Substitutions in a nanobody against HypC

Our target was the hydrogenase assembly protein HypC, with this sequence: MCLGIPAKIIEVDRENGVAVVDVFGNKAEVDITLVEDVEPGDYVMVHAGAAIAKVDEEQWKESFEMWKQVLEAVNREYERLYGNQSEA

Our starting nanobody, numbered sequentially like the target, was: QVQLQESGGGLVQAGGSLRLSCAASGSTSGIKIMGWYRQAPGKEREFVAGIGLLGTTNYADSVKGRFTISRDNAKNTVYLQMNSLKPEDTAVYYCAVSPQPLLPGAWGGAAAWDYWGQGTQVTVSS

Here is the predicted structure of the unmutated complex.
Amino acid sequence: MCLGIPAKIIEVDRENGVAVVDVFGNKAEVDITLVEDVEPGDYVMVHAGAAIAKVDEEQWKESFEMWKQVLEAVNREYERLYGNQSEA
Amino acid sequence: QVQLQESGGGLVQAGGSLRLSCAASGSTSGIKIMGWYRQAPGKEREFVAGIGLLGTTNYADSVKGRFTISRDNAKNTVYLQMNSLKPEDTAVYYCAVSPQPLLPGAWGGAAAWDYWGQGTQVTVSS
């Protein structure tokens, strides 16, 4: 069960308990103190600025696809409400 | 429990430079992200630049290429080097910090930052 946003580890600083991650093509820094032994290339789930679970690639892809669909739906609704108006 | 003190503001001619500093004191352990916002008269506070503990940076489009954010983790201090200043950069500049790293896109949300400074005035004359 995946609770959070899917992310991929890019860089790890174990001494400070943080990592650089990729989240849908954007870099962010997350707290990694709740997960053990993450390495660059590992897949994690992120909630409230922290990695909360290390997941395998298949679990990550499932979460990624779900979130991609949610974000596309939110973007479509935002465009419907606030976007440009095509003149017909 | 975290106090932020901005400095380095002032009056400068267009095309000039200023370097802002912000020192964090108090309960500073665990500060993860630091950043700068600004507010011009009659406008909403807007994001300028942010930097994570590992040096990941983000900039507002209006300042990319002109402003550089940096930090000194040992001193809990964040800096904003502002070059090629324009009159539209005139604003009160606020330092902000948070103990939590944030998801992408949250750099610009004011609710994402836990502690704020009192601000320093930057005035750019034409």

All the structures and binding effects here came from computation, with nothing measured.

The first mutant, L54I with L102V, was predicted to bind the target worse than the starting design. In CDR2, the binder's L54 had nestled against target residues D13, V18, A19, V20 and E29, with a backbone hydrogen bond to E29, while L102 in CDR3 only grazed target A28 and E29. The mutant could not be placed reliably. Isoleucine branches closer to the backbone than leucine and may have fitted poorly, but we could not separate the two substitutions.

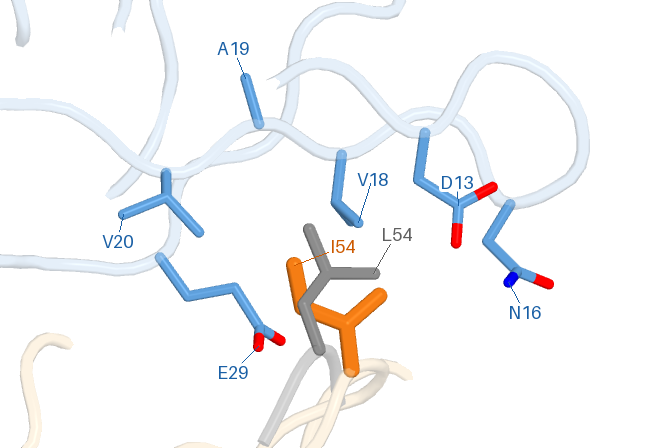
L54I beside target D13, V18, V20 and E29, with the old side chain gray, the new one orange and the target's residues blue. The close-ups each come from a single predicted structure, whose polar contacts are dashed; only those that persist from model to model count as bonds in the text.

With G109N, the binder's engagement with the target was expected to be preserved. Neither glycine nor asparagine at this CDR3 position made lasting contact with HypC, which probably explained the indifference. We kept the starting design as the running best.

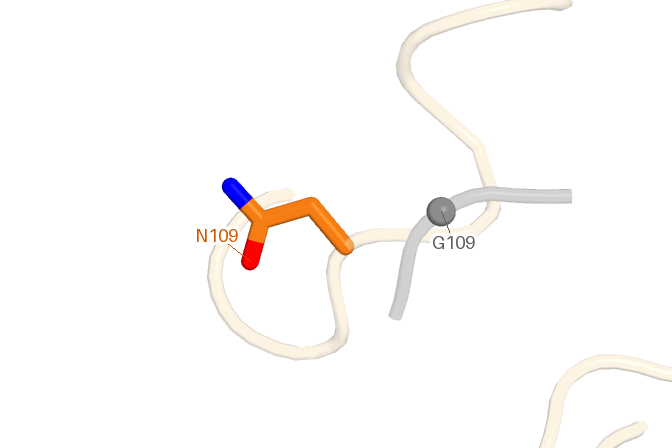
G109N, with no target residue close enough to be drawn.

The binder bearing L54V and G55L underperformed the running best in the predictions. Valine offered less reach toward the target patch around V18 and V20, and leucine added bulk where CDR2's G55 had made a backbone hydrogen bond to target E29. Either could have unsettled the loop, and no dependable binding arrangement emerged.

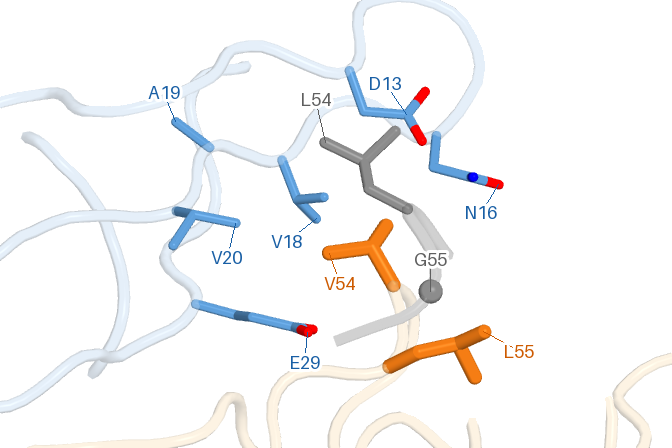
L54V and G55L near target D13, V18, V20 and E29.

With L54W and P101V, the complex was predicted to form less readily. The binder's P101, in CDR3, had rested against target E29, V30 and D31. Valine gave up proline's backbone constraint, and tryptophan may have been too large for the site that L54 occupied. The mutant's position on the target was uncertain, so both explanations remained guesses.

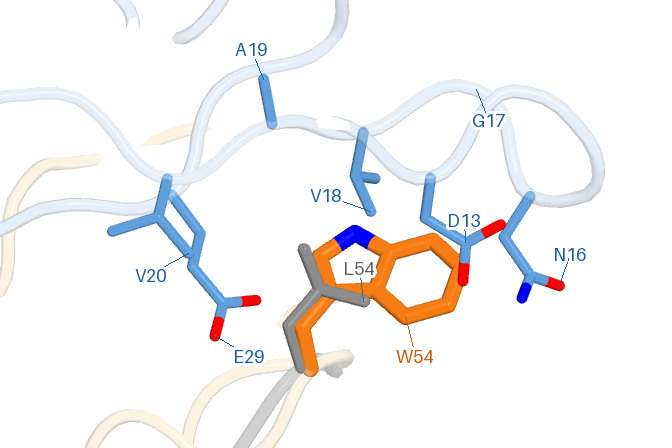
L54W, laid onto the earlier design's pose, near target D13, V18, V20 and E29.

The L54D and L102W mutant was also modelled as a weaker binder, again without a trustworthy placement. Aspartate brought a negative charge to where leucine had touched the target's valines and its acidic D13 and E29, a plausible mismatch. But we had also put a large ring at binder position 102, which until then had only skimmed the target.

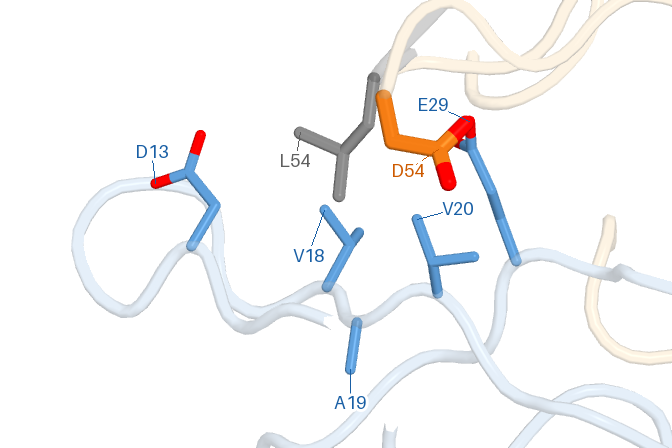
L54D, laid onto the earlier design's pose, near target D13, V18, V20 and E29.

When the binder took on G55I and P101Y, its predicted engagement was impaired. Both substitutions enlarged residues that had lain against target E29, one from CDR2 and one from CDR3. Crowding along that strand was a reasonable suspicion, though we had no reliable complex in which to check it.

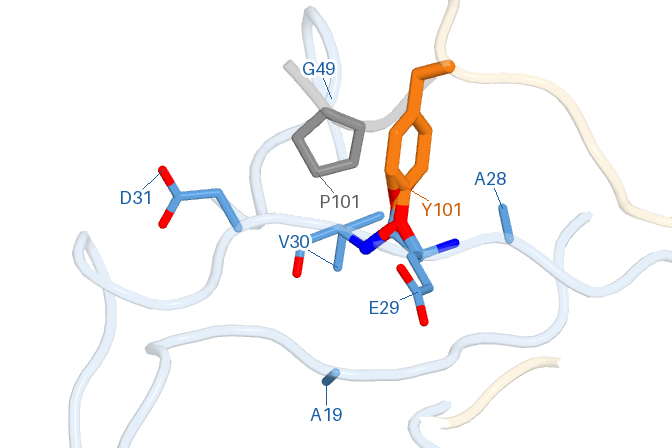
P101Y near target E29, V30 and D31.

The binder carrying G52E and G55D fell short of the running best in the computation. In CDR2, G52 had brushed target E29 and G55 had hydrogen-bonded to it. Two new carboxylates beside a glutamate might have been repelled, and the loop also lost the flexibility of two glycines. The mutant found no convincing position on HypC.

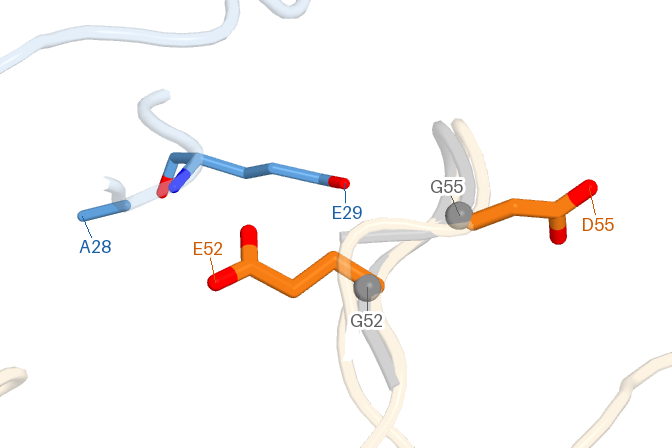
G52E and G55D, laid onto the earlier design's pose, near target A28 and E29.

With P104I, the complex was expected to form about as readily as before. Proline at this CDR3 position had touched target V23 and A28, whereas isoleucine kept only V23. Another nonpolar side chain seemed to serve well enough here, but it brought no advantage, and we stayed with the starting design.

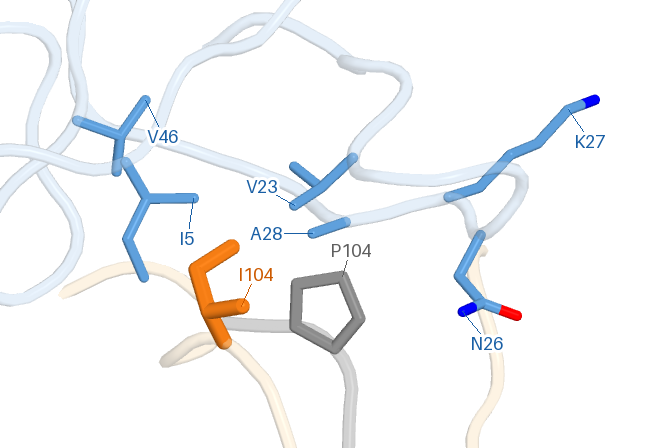
P104I near target V23 and A28.

The T56V mutant was predicted to bind the target better. In CDR2, threonine had lain against target K27 and E29, hydrogen-bonding to E29 through both backbone and side chain. Valine, similar in shape but with a methyl in place of the hydroxyl, gave up the side-chain bond, kept the other contacts and added target V20 and A28. Wider nonpolar contact was apparently worth more than that polar bond. This mutant became the running best.

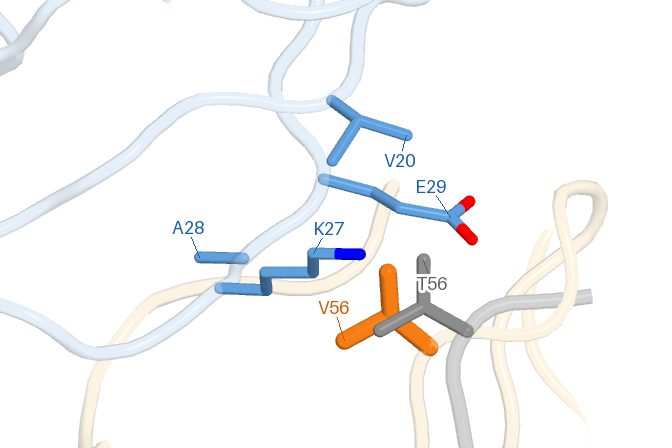
T56V near target V20, K27, A28 and E29.

With V56Y and L103F, engagement was expected to be severely impaired. The binder's L103, in CDR3, had made no consistent contact with the target, while V56 had fitted against target V20, K27, A28 and E29. Tyrosine may have been too big for a site that suited valine, but the mutant could not be positioned with confidence, and this pair alone could not assign blame.

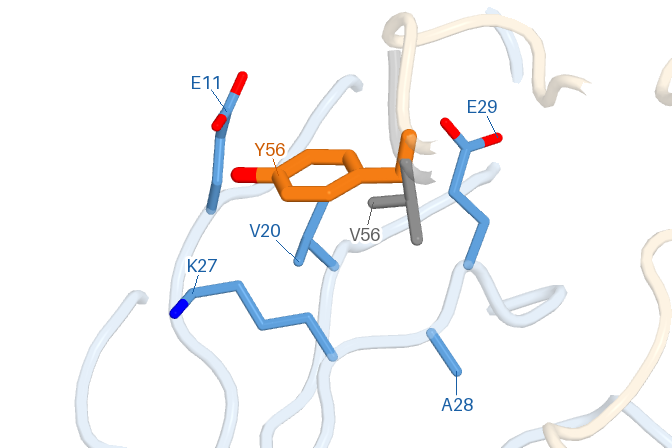
V56Y near target V20, K27, A28 and E29.

The binder bearing I33T and L103F outperformed the running best in the predictions. Position 33, in CDR1, stayed off the target before and after. Phenylalanine at 103, however, reached target A28, V30, V46 and G49, a nonpolar surface well suited to an aromatic ring, and the neighbouring binder residue L102 gained a backbone-to-backbone hydrogen bond with target E29. The ring was the likelier contributor, although an indirect effect of I33T remained possible. This also cast more suspicion on V56Y in the previous mutant. We carried both I33T and L103F forward alongside T56V.

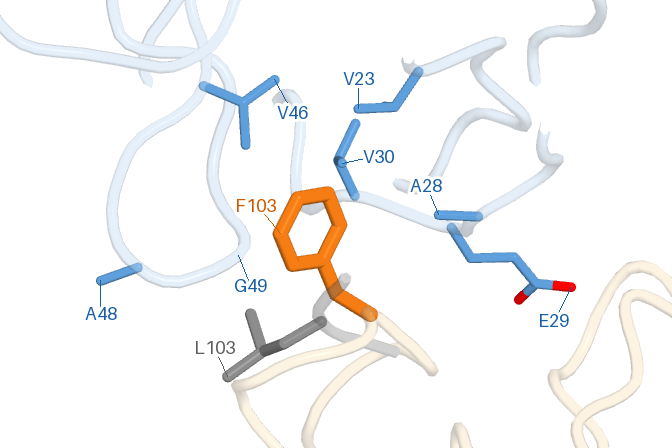
L103F near target A28, V30, V46 and G49.

With L53N and F103N, the complex was predicted to form far less readily. In CDR2, asparagine at 53 kept the backbone hydrogen bond to target E29 but lost leucine's contact with target N16. Asparagine at 103 merely grazed target A28 and left V30, V46 and G49 behind. Stripping away nonpolar contact in both loops probably accounted for the large drop.

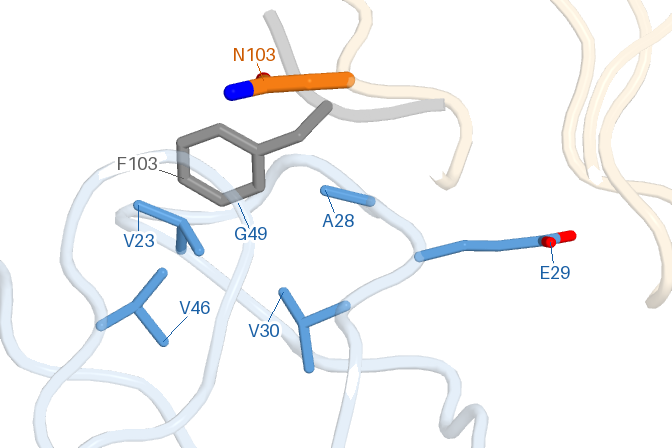
F103N near target A28, V30, V46 and G49.

The K32S and F103I mutant was computed to bind worse. The binder's K32, in CDR1, had leaned on target N16 and V18, and the short serine no longer held on to either. Isoleucine at 103 retained only target G49. Like the original leucine, it was hydrophobic yet failed to cover the patch, suggesting that the ring's shape and reach mattered, although the loss at 32 could have shared the cost.

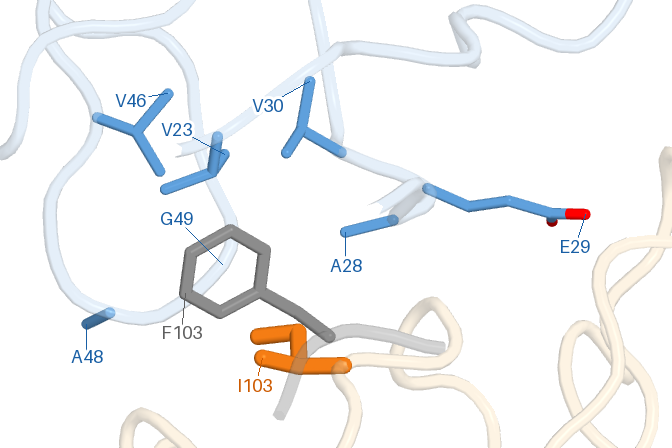
F103I near target A28, V30, V46 and G49.

When the binder took on G55H and L102K, its predicted engagement was about the same. Histidine at 55 maintained the backbone hydrogen bond to target E29, so glycine was not indispensable there. Lysine at 102 lost leucine's backbone bond and only brushed E29, forming no salt bridge despite its opposite charge. The contacts did not explain why that loss cost so little, and we kept neither substitution.

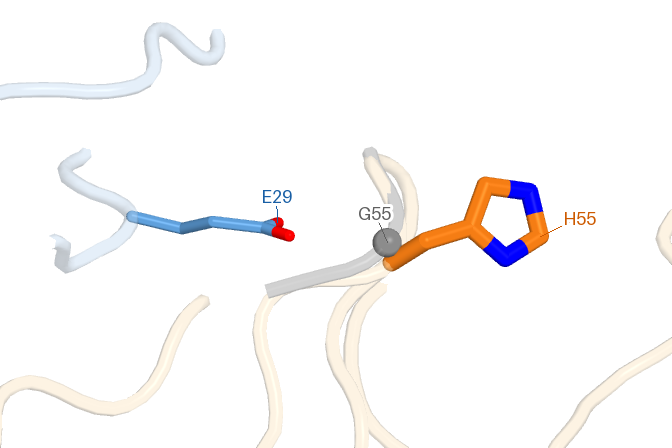
G55H near target E29.

The binder carrying G55A and P101L did worse than the running best in the modelling. Alanine preserved the backbone bond to target E29, and leucine kept proline's contacts with target E29, V30 and D31 while adding V18. Elsewhere, though, binder K32 lost target V18 and binder V56 lost target A28. The larger, more flexible leucine may have shifted its neighbours, so a local gain need not have helped the whole interface.

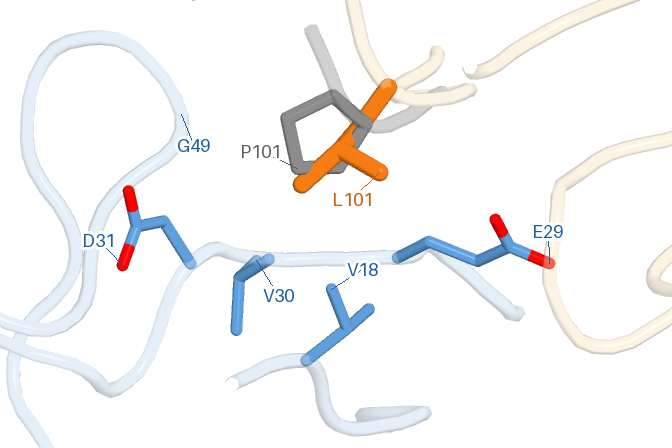
P101L near target V18, E29, V30 and D31.

With L53P and F103T, the complex was expected to form much less readily, and no credible arrangement was found. The binder's L53 had touched target N16 and made a backbone hydrogen bond to target E29. Proline has no amide hydrogen to donate and restricts the loop, while threonine was probably too small and polar to replace the ring against target V30 and V46. Either could have been costly.

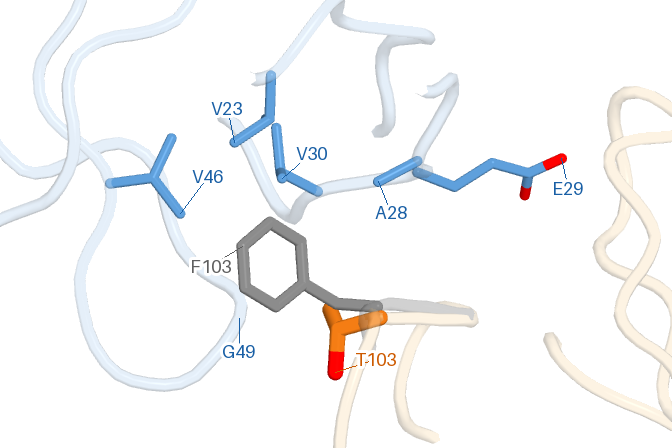
F103T near target A28, V30, V46 and G49.

The G52R and P104D mutant was predicted to bind far worse, and its placement too was unresolved. Binder G52 had only skimmed target E29, and P104 had rested on target A28. Arginine might have seemed a partner for E29, but with glutamate also part of a weaker mutant, we could suspect a lack of room at 52. Aspartate at 104, meanwhile, introduced charge beside a nonpolar surface.

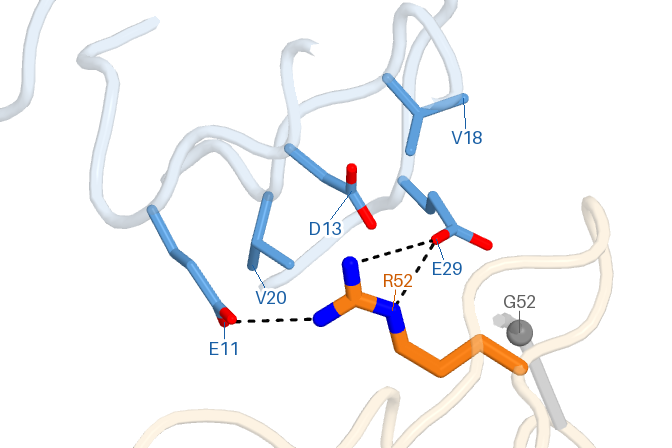
G52R near target D13, V18, V20 and E29.

With K32P and L102V, the binder's engagement was expected to suffer. Valine at 102 kept the backbone-to-backbone bond with target E29, whereas proline at 32 lost lysine's contacts with target N16 and V18 and just grazed E29. As with serine, shortening position 32 looked the likely problem. The tolerated backbone contact at 102 also made L54I the stronger suspect in our first mutant.

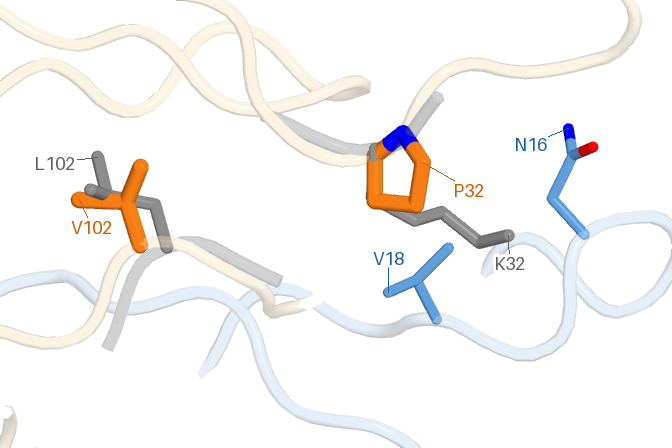
L102V and K32P, with target N16 and V18.

The binder bearing K32R and A112L was predicted to outperform the running best. Arginine kept the contact with target V18, hydrogen-bonded to the backbone of target N16 and G17, and formed a salt bridge with target D31. Its broad, positively charged guanidinium group can serve several partners at once. Position 112, in CDR3, stayed clear of the target as either residue, while binder W107 gained contact with target V23. Arginine offered the most direct explanation, though it was never tested alone. We kept both substitutions.

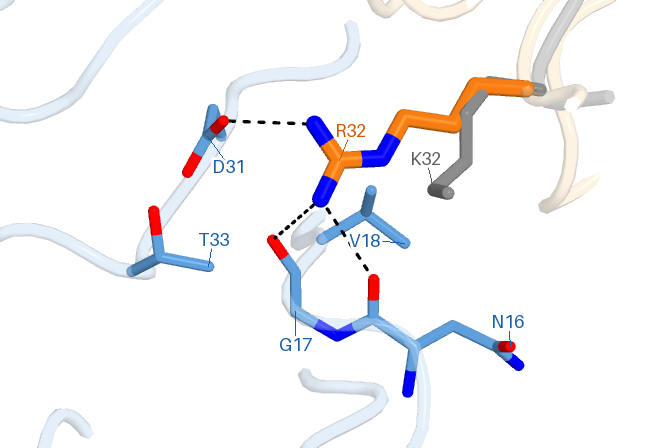
K32R near target N16, G17, V18 and D31.

That mutant was the best overall, combining K32R, I33T, T56V, L103F and A112L. It was predicted to bind far better than the starting design, with moderate confidence in its interface, and its sequence was: QVQLQESGGGLVQAGGSLRLSCAASGSTSGIRTMGWYRQAPGKEREFVAGIGLLGVTNYADSVKGRFTISRDNAKNTVYLQMNSLKPEDTAVYYCAVSPQPLFPGAWGGAALWDYWGQGTQVTVSS

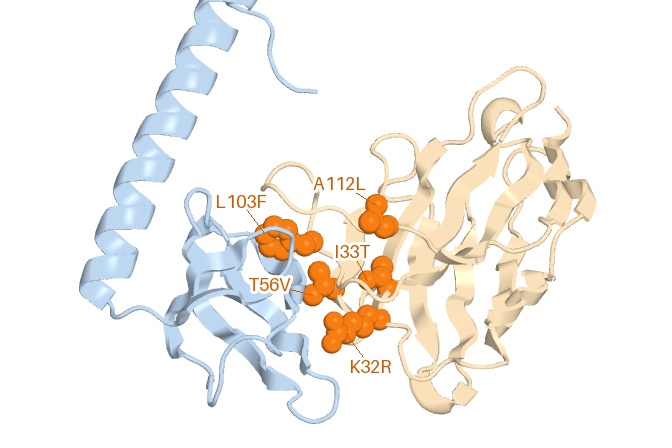
The whole final complex, with the target pale blue, the binder pale orange and the side chains that differ from the start as orange spheres.

So what did this target want? The predictions favored a binder that held target E29 through backbone hydrogen bonds from positions 53 to 56 and 102, with nonpolar side chains around it. That meant leucine at 53 near target N16, leucine at 54 over target V18, A19 and V20, and a compact valine at 56 against target V20 and A28. In CDR3, they favored proline at 101 along target E29 to D31, and phenylalanine at 103 across target V23, A28, V30, V46 and G49, with W107 also touching V23. At 32, they favored a long, positive hydrogen-bond donor, best of all arginine, reaching target N16, G17 and D31.

The predictions argued against replacing binder G52, L53, L54 or P101, shortening 32, putting a large ring at 56, removing the ring at 103, or adding acidic residues near target E29. Those warnings came from paired substitutions, so each was provisional. Of the gains, only T56V was shown on its own.